# Redesigning a minibinder for a Streptomyces roadblock/LC7 domain-containing protein

Target sequence: MSVPAYASVAEILAAVRVNVMGVSGTVLSTVDGLLVAADTESSHPESVAALSASAHSIAWRLAAETGGGALRELVTRSAGRHVVIEAVGERALLTVIGDEGLDMTGLGSELSDAVERLAAILRGDAPA

Starting binder: MGYENLSEEEQLAALREMYNRLRDFVLENPGDEEAIEEKKEELVEEYKGYMDEEDMLLGILAMRNLALKVAAAQ

Here is the predicted structure of the unmutated complex.
Amino acid sequence: MSVPAYASVAEILAAVRVNVMGVSGTVLSTVDGLLVAADTESSHPESVAALSASAHSIAWRLAAETGGGALRELVTRSAGRHVVIEAVGERALLTVIGDEGLDMTGLGSELSDAVERLAAILRGDAPA
Amino acid sequence: MGYENLSEEEQLAALREMYNRLRDFVLENPGDEEAIEEKKEELVEEYKGYMDEEDMLLGILAMRNLALKVAAAQ
């Protein structure tokens, strides 16, 4: 694997943090919880990866059980933190960690763009 | 390809196995960057038939993240 692929992933993760108010970290992991890459200072990224996989799996089952179709995203809203988890392709998850000031509106478009760009890299497509 | 007959679960298990073998090697050989890189290349070649290219890229990224984390701890 080439150095540009590593750099592109790191840049995409950092861009979410710098372009969206309230984002404190981003974590890319496999759907079964293996840490792939992270841009975060205050979290334990290995633990986030493992917990994100478990939470996403349960949410997926809930969506299926209630007839919702494919899970779009999982959001946890806590008193001081918000976490957003979205699938990247079929094998990976992107987890965004935000504080109470998280700009959910701004996050939507930035997260969609990040997921699309990450999926393209993972498929072997040229980065945009 | 051999991996097209493997389930998603089987391919992810192979990915994790590849990662774990590098992790064990790194823990036994901390700071030996040349040996670690050689082991990573060996594992990539060994596991080519057990996962698609997307899963392999994920594994390579995960292994790189592991190696960097251990090097920083040295």

All structures and binding outcomes here were computed, and none was tested by experiment.

## 1. p.Asn20Asp + p.Lys40Met

Neither Asn20, in the binder's helix 1, nor Lys40, in helix 2, touched the target consistently. The design was a far poorer predicted binder, and the starting sequence remained the current lead. The new residues also made no stable contacts, but the binder shifted and its Arg16 lost a hydrogen bond to the backbone of target Asp32. The contacts did not explain the shift.

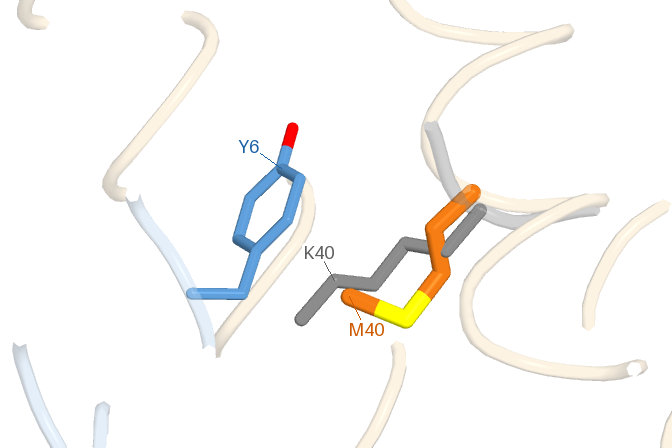
The p.Lys40Met change and target Tyr6, with the old binder superimposed on the new pose (old side chain gray, new orange, target blue). Dashes in these pictures mark polar contacts in a single prediction; the discussion ignores those that don't recur across predictions.

## 2. p.Leu15Gln + p.Asn20Asp

In helix 1, Leu15 grazed target Thr30 and Leu34, while Asn20 had no regular partner. The pair was computed to be favorable and became the current lead. Gln15 rested against target Leu34, and binder Glu54 gained contact with target Arg91; Asp20 remained unengaged. Closer packing may have helped, although neither change was tested alone.

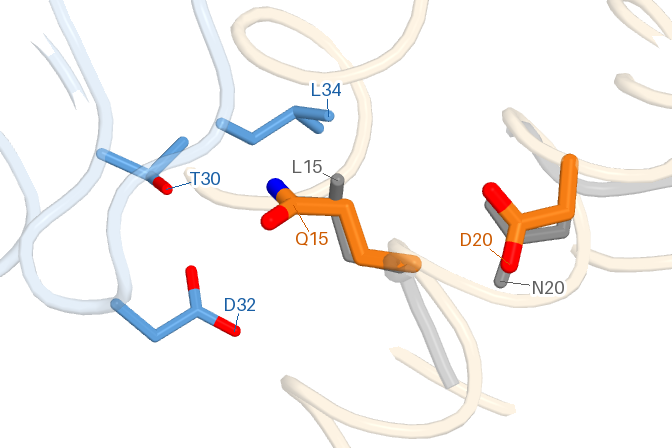
The p.Leu15Gln + p.Asn20Asp changes with target Thr30, Asp32 and Leu34.

## 3. p.Gln15Leu + p.Glu53Gln

Gln15 lay against target Leu34, and Glu53 in helix 3 had no lasting contact. The changes were predicted to be neutral and were not kept. Leu15 again grazed target Thr30 and Leu34, and Gln53 brushed target Gly124. Unless the two effects cancelled, glutamine at position 15 was probably not essential.

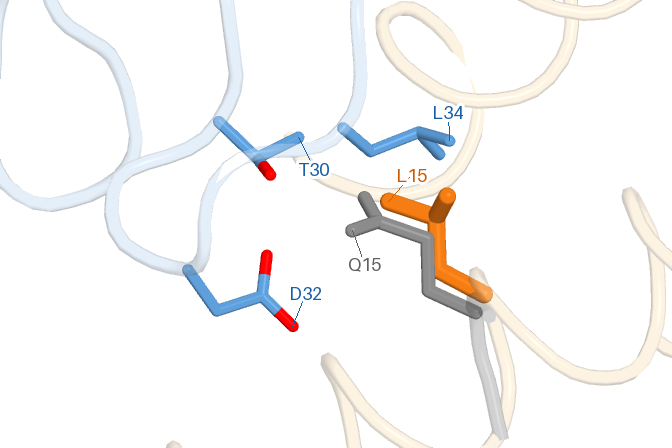
The p.Gln15Leu change with target Thr30, Asp32 and Leu34.

## 4. p.Lys40Phe + p.Arg64Glu

Lys40 had no target partner, whereas Arg64 in helix 3 leaned on target Tyr6. By the model, this design was much less likely to bind than the current lead. Glu64 still met Tyr6 and Phe40 stayed unengaged, but binder Glu8, Gln15 and Arg16 each lost a contact. Either the charge reversal or the new aromatic ring may have disturbed how helix 1 sat.

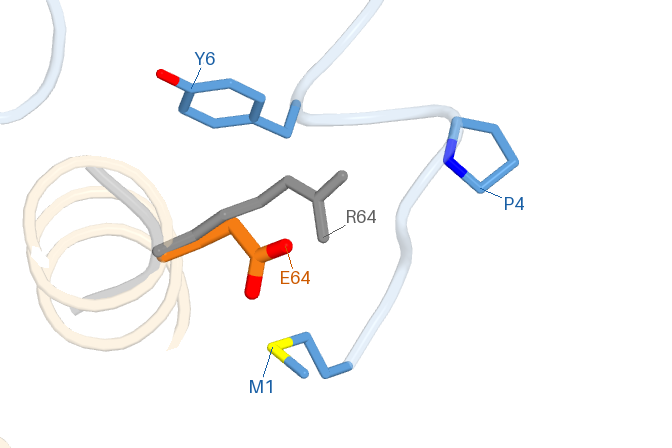
The p.Arg64Glu change with target Met1, Pro4 and Tyr6.

## 5. p.Glu8Asp + p.Leu12Phe

In helix 1, Glu8 packed against target Arg91 and Leu12 against target Asp32. The result was a better predicted binder, and both changes were carried forward. Asp8 formed a salt bridge with Arg91, while Phe12 spanned target Val31, Asp32 and Arg91. The shorter acid and broader ring plausibly outweighed losses elsewhere, including binder Asp52's salt bridge to Arg91.

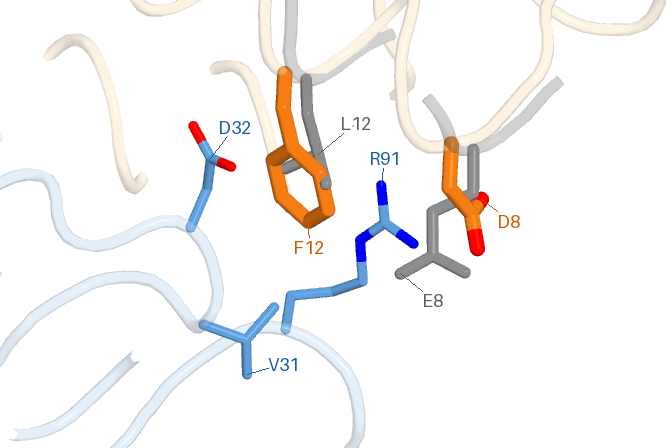
The p.Glu8Asp + p.Leu12Phe changes with target Val31, Asp32 and Arg91.

## 6. p.Gln11Asp + p.Leu58Val

Gln11 in helix 1 only brushed target Arg91, while Leu58 in helix 3 nestled among target Thr30, Val36, Arg91, Ala92 and Leu122. The pair was predicted to be strongly deleterious and was discarded. No reliable binding pose emerged, so new contacts could not be assigned. Valine, shorter and less suited to helices, may have underfilled this largely nonpolar site, although Asp11 could also have contributed.

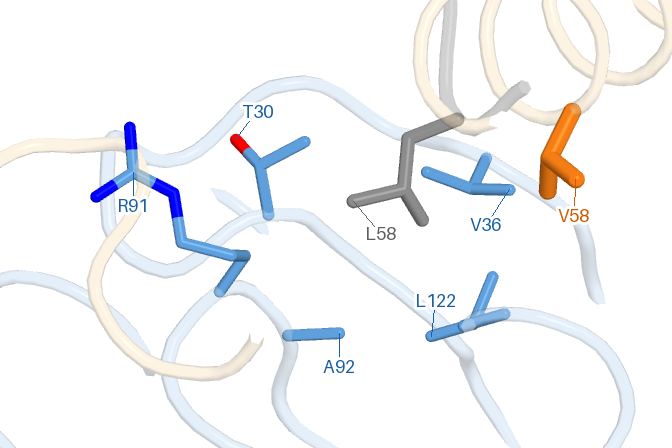
The p.Leu58Val variant superimposed on the earlier pose, with target Thr30, Val36, Arg91, Ala92 and Leu122.

## 7. p.Arg16Tyr + p.Leu57Ser

Arg16 in helix 1 held target Asp32 through a salt bridge and a backbone hydrogen bond; Leu57 in helix 3 covered target Ile121 and Leu122. Replacing them was computed to be highly unfavorable, and the current lead stood. Tyr16 lay against target Leu34 instead. Ser57 touched Leu122 and hydrogen-bonded to its backbone but lost Ile121. The new contacts apparently could not replace a charge pair and a nonpolar side chain.

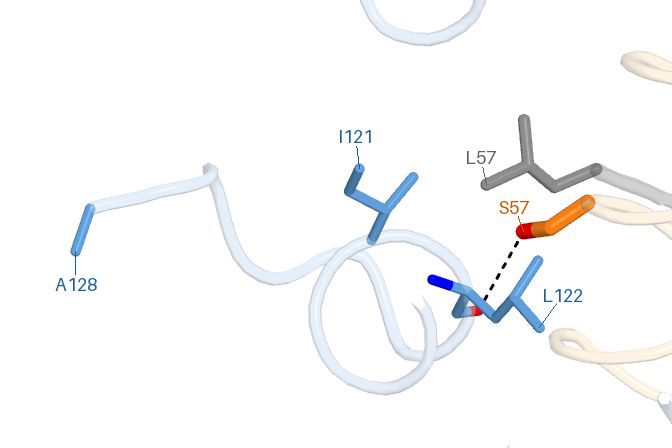
The p.Leu57Ser change with target Ile121, Leu122 and Ala128.

## 8. p.Glu54Ile + p.Asn65Leu

In helix 3, Glu54 contacted target Arg91 and Leu122, and Asn65 contacted target Val36. This design was a much poorer predicted binder than the current lead. Ile54 kept both neighbors, but Leu65 moved to target Leu35 and Ala37, and binder Arg16 lost its salt bridge. Removing an acid near Arg91, or repacking around position 65, may have been responsible.

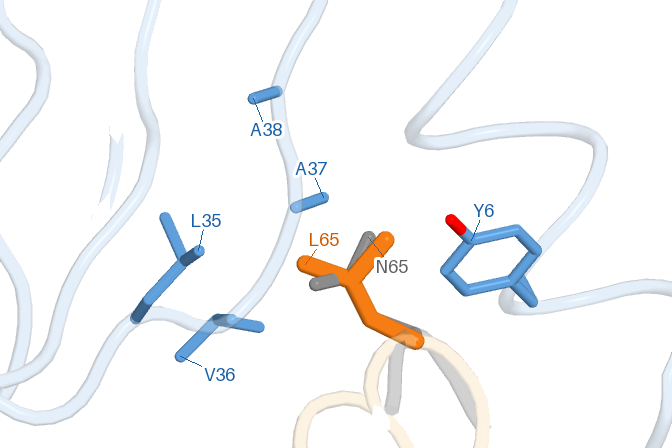
The p.Asn65Leu change with target Tyr6, Leu35, Val36, Ala37 and Ala38.

## 9. p.Gln11Tyr + p.Arg16His

Gln11 skimmed target Arg91, and Arg16 paired with target Asp32. The model rated the design far less likely to bind, so it was dropped. Tyr11 still only skimmed Arg91, His16 found no stable partner, and the binder shifted, separating its Asp8 and Phe12 from Arg91. Histidine, shorter and mostly uncharged, probably could not anchor helix 1 as arginine had.

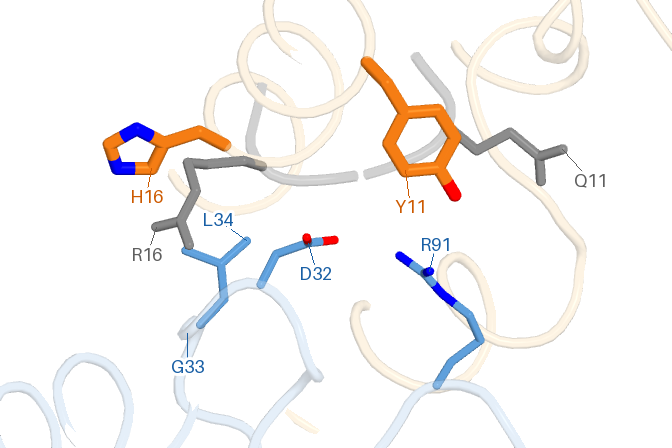
The p.Gln11Tyr + p.Arg16His changes with target Asp32, Gly33, Leu34 and Arg91.

## 10. p.Gln15Arg + p.Ala62Leu

Gln15 in helix 1 and Ala62 in helix 3 both touched target Leu34. The changes were predicted to be deleterious and were not retained. Arg15 formed a salt bridge with target Asp32 but approached the positively charged target Arg91, which lost its contacts with binder Asp8 and Phe12. Leu62 met target Val36 instead of Leu34. Charge repulsion, added bulk or both could have explained the decline.

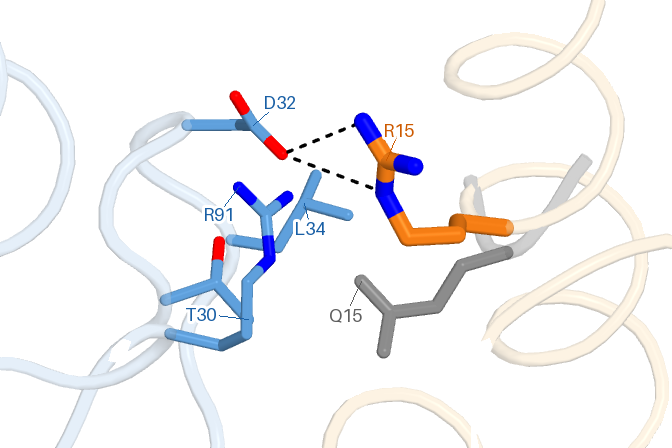
The p.Gln15Arg change with target Thr30, Asp32, Leu34 and Arg91.

## 11. p.Glu54Asp + p.Asp55Ser

Glu54 lay against target Arg91 and Leu122, and its helix 3 neighbor Asp55 formed a salt bridge with Arg91. Relative to the current lead, the pair was computed to be very unfavorable. Both smaller residues scarcely reached the target. Binder Asp52 regained its bridge to Arg91, but this apparently did not make up for the lost contacts.

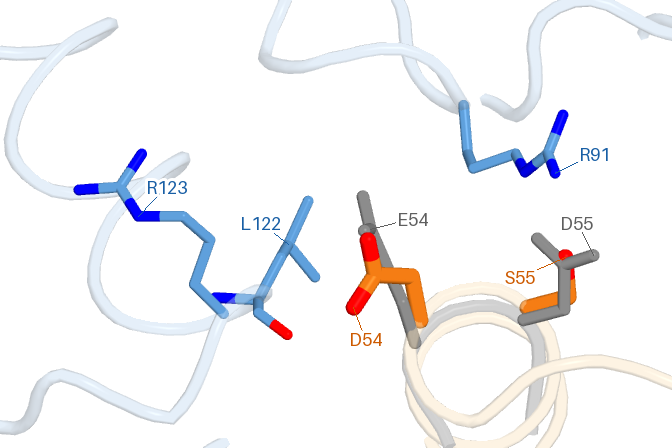
The p.Glu54Asp + p.Asp55Ser changes with target Arg91, Leu122 and Arg123.

## 12. p.Gln11Trp + p.Arg64Leu

In the current lead, Gln11 made only glancing contact with target Arg91, as did Arg64 with target Ala128. The design was a far poorer predicted binder and was set aside. It could not be placed on the target with confidence. Such slight original contacts did not explain so large an effect.

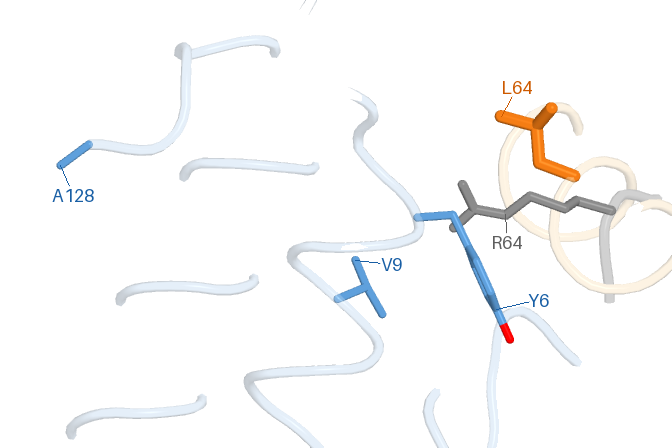
The p.Arg64Leu change with target Tyr6, Val9 and Ala128.

## 13. p.Lys40Leu + p.Asp55Ile

Lys40 had no consistent target contact, while Asp55 was salt-bridged to target Arg91. This design was more likely to bind, by the model, and became the current lead. Ile55 packed against Arg91, binder Asp52 and Glu54 formed salt bridges to it, and Phe12 extended to target Thr30. Isoleucine may have suited the arginine's hydrocarbon stem while nearby acids satisfied its charge. Leu40 remained unengaged, but an indirect contribution was possible.

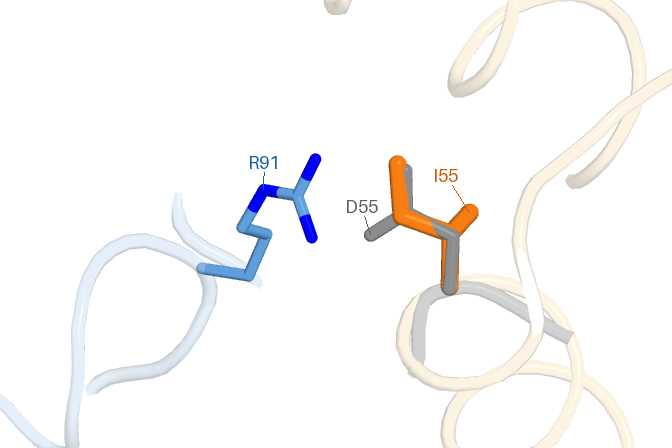
The p.Asp55Ile change with target Arg91.

## 14. p.Leu61Val + p.Ala62Leu

In helix 3, Leu61 touched target Ala5, Tyr6 and Val36, and Ala62 touched target Leu34. The pair was predicted to be severely deleterious and was rejected. Val61 met target Val9 and Val36, Leu62 also met Val36, and the binder shifted, losing contacts at Asp8 and Phe12. As in design 10, leucine may have been too large for position 62, though shortening residue 61 could also have mattered.

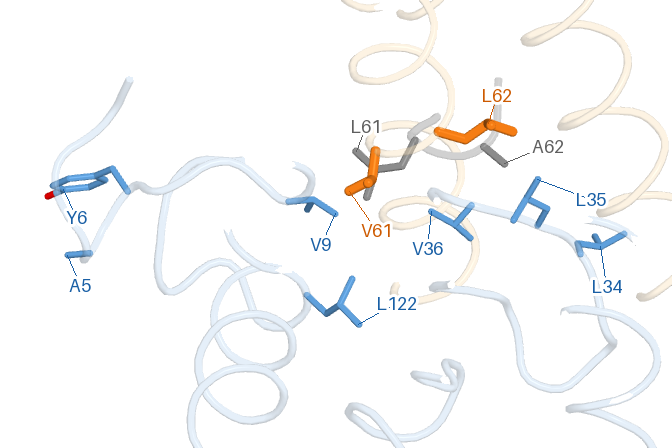
The p.Leu61Val + p.Ala62Leu changes with target residues including Ala5, Tyr6, Val9, Leu34 and Val36.

## 15. p.Glu53Ile + p.Glu54Gly

Glu53 grazed target Met1, while Glu54 contacted target Leu122 and formed a salt bridge with target Arg91. The changes were computed to be unfavorable, leaving the current lead in place. Ile53 had no stable partner, and Gly54 hardly touched Arg91. The lost side chain and glycine's tendency to destabilize helices were plausible causes.

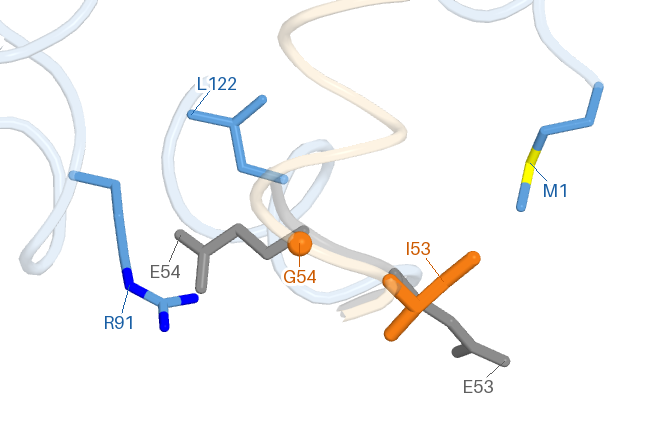
The p.Glu53Ile + p.Glu54Gly changes with target Met1, Arg91 and Leu122.

## 16. p.Lys39Arg + p.Lys69Gln

Lys39 in helix 2 had no regular target partner, and Lys69 in helix 3 formed a salt bridge with target Glu46. Predicted binding was essentially unchanged, and the current lead was kept. Neither new residue engaged the target consistently, suggesting that this salt bridge contributed little.

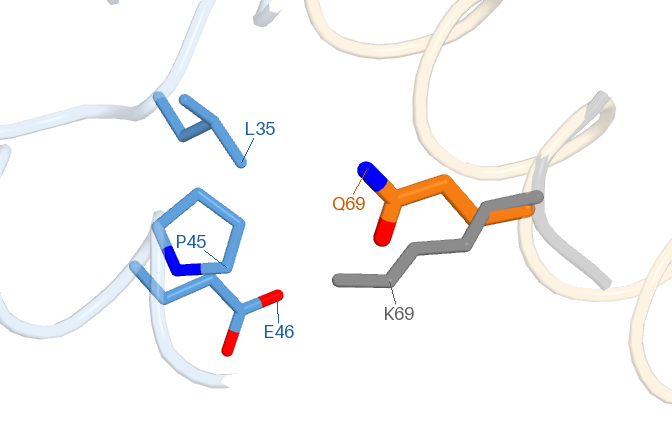
The p.Lys69Gln change with target Leu35, Pro45 and Glu46.

## The resulting binder

Design 13 was the best overall and a far better predicted binder than the start, with a confidently modelled interface. It carried p.Glu8Asp + p.Leu12Phe + p.Leu15Gln + p.Asn20Asp + p.Lys40Leu + p.Asp55Ile.

Final sequence: MGYENLSDEEQFAAQREMYDRLRDFVLENPGDEEAIEEKLEELVEEYKGYMDEEIMLLGILAMRNLALKVAAAQ

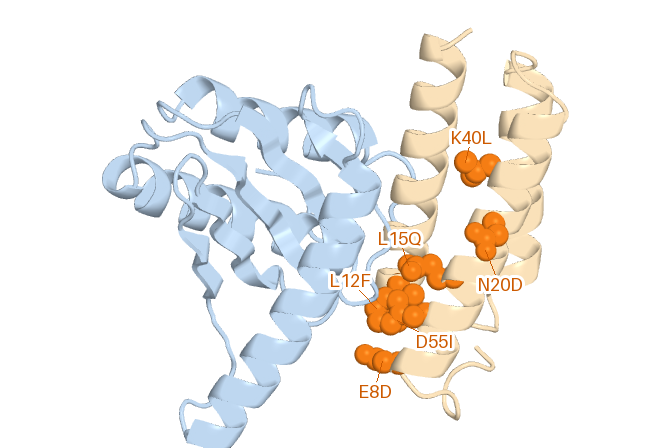
The final complex, with the target pale blue, the binder pale orange and side chains differing from the start as orange spheres.

Because changes came in pairs, preferences at single positions remained inferences. In helix 3, the predictions favored leucines at 57, 58 and 61 against a patch including target Tyr6, Val36, Ile121 and Leu122, with small Ala62 beside target Leu34 and polar Arg64 and Asn65 near Tyr6. In helix 1, they favored aromatic Phe12 and long, positive Arg16 at target Asp32. Around target Arg91, they favored binder acids at 8, 52 and 54 combined with nonpolar Ile55.

The predictions disfavored designs that shortened the three leucines or Glu54, enlarged Ala62, replaced Arg16, Arg64 or Asn65, or brought a positive charge near target Arg91. Every design altering binder Gln11 also fared badly, whereas the salt bridge from Lys69 appeared dispensable.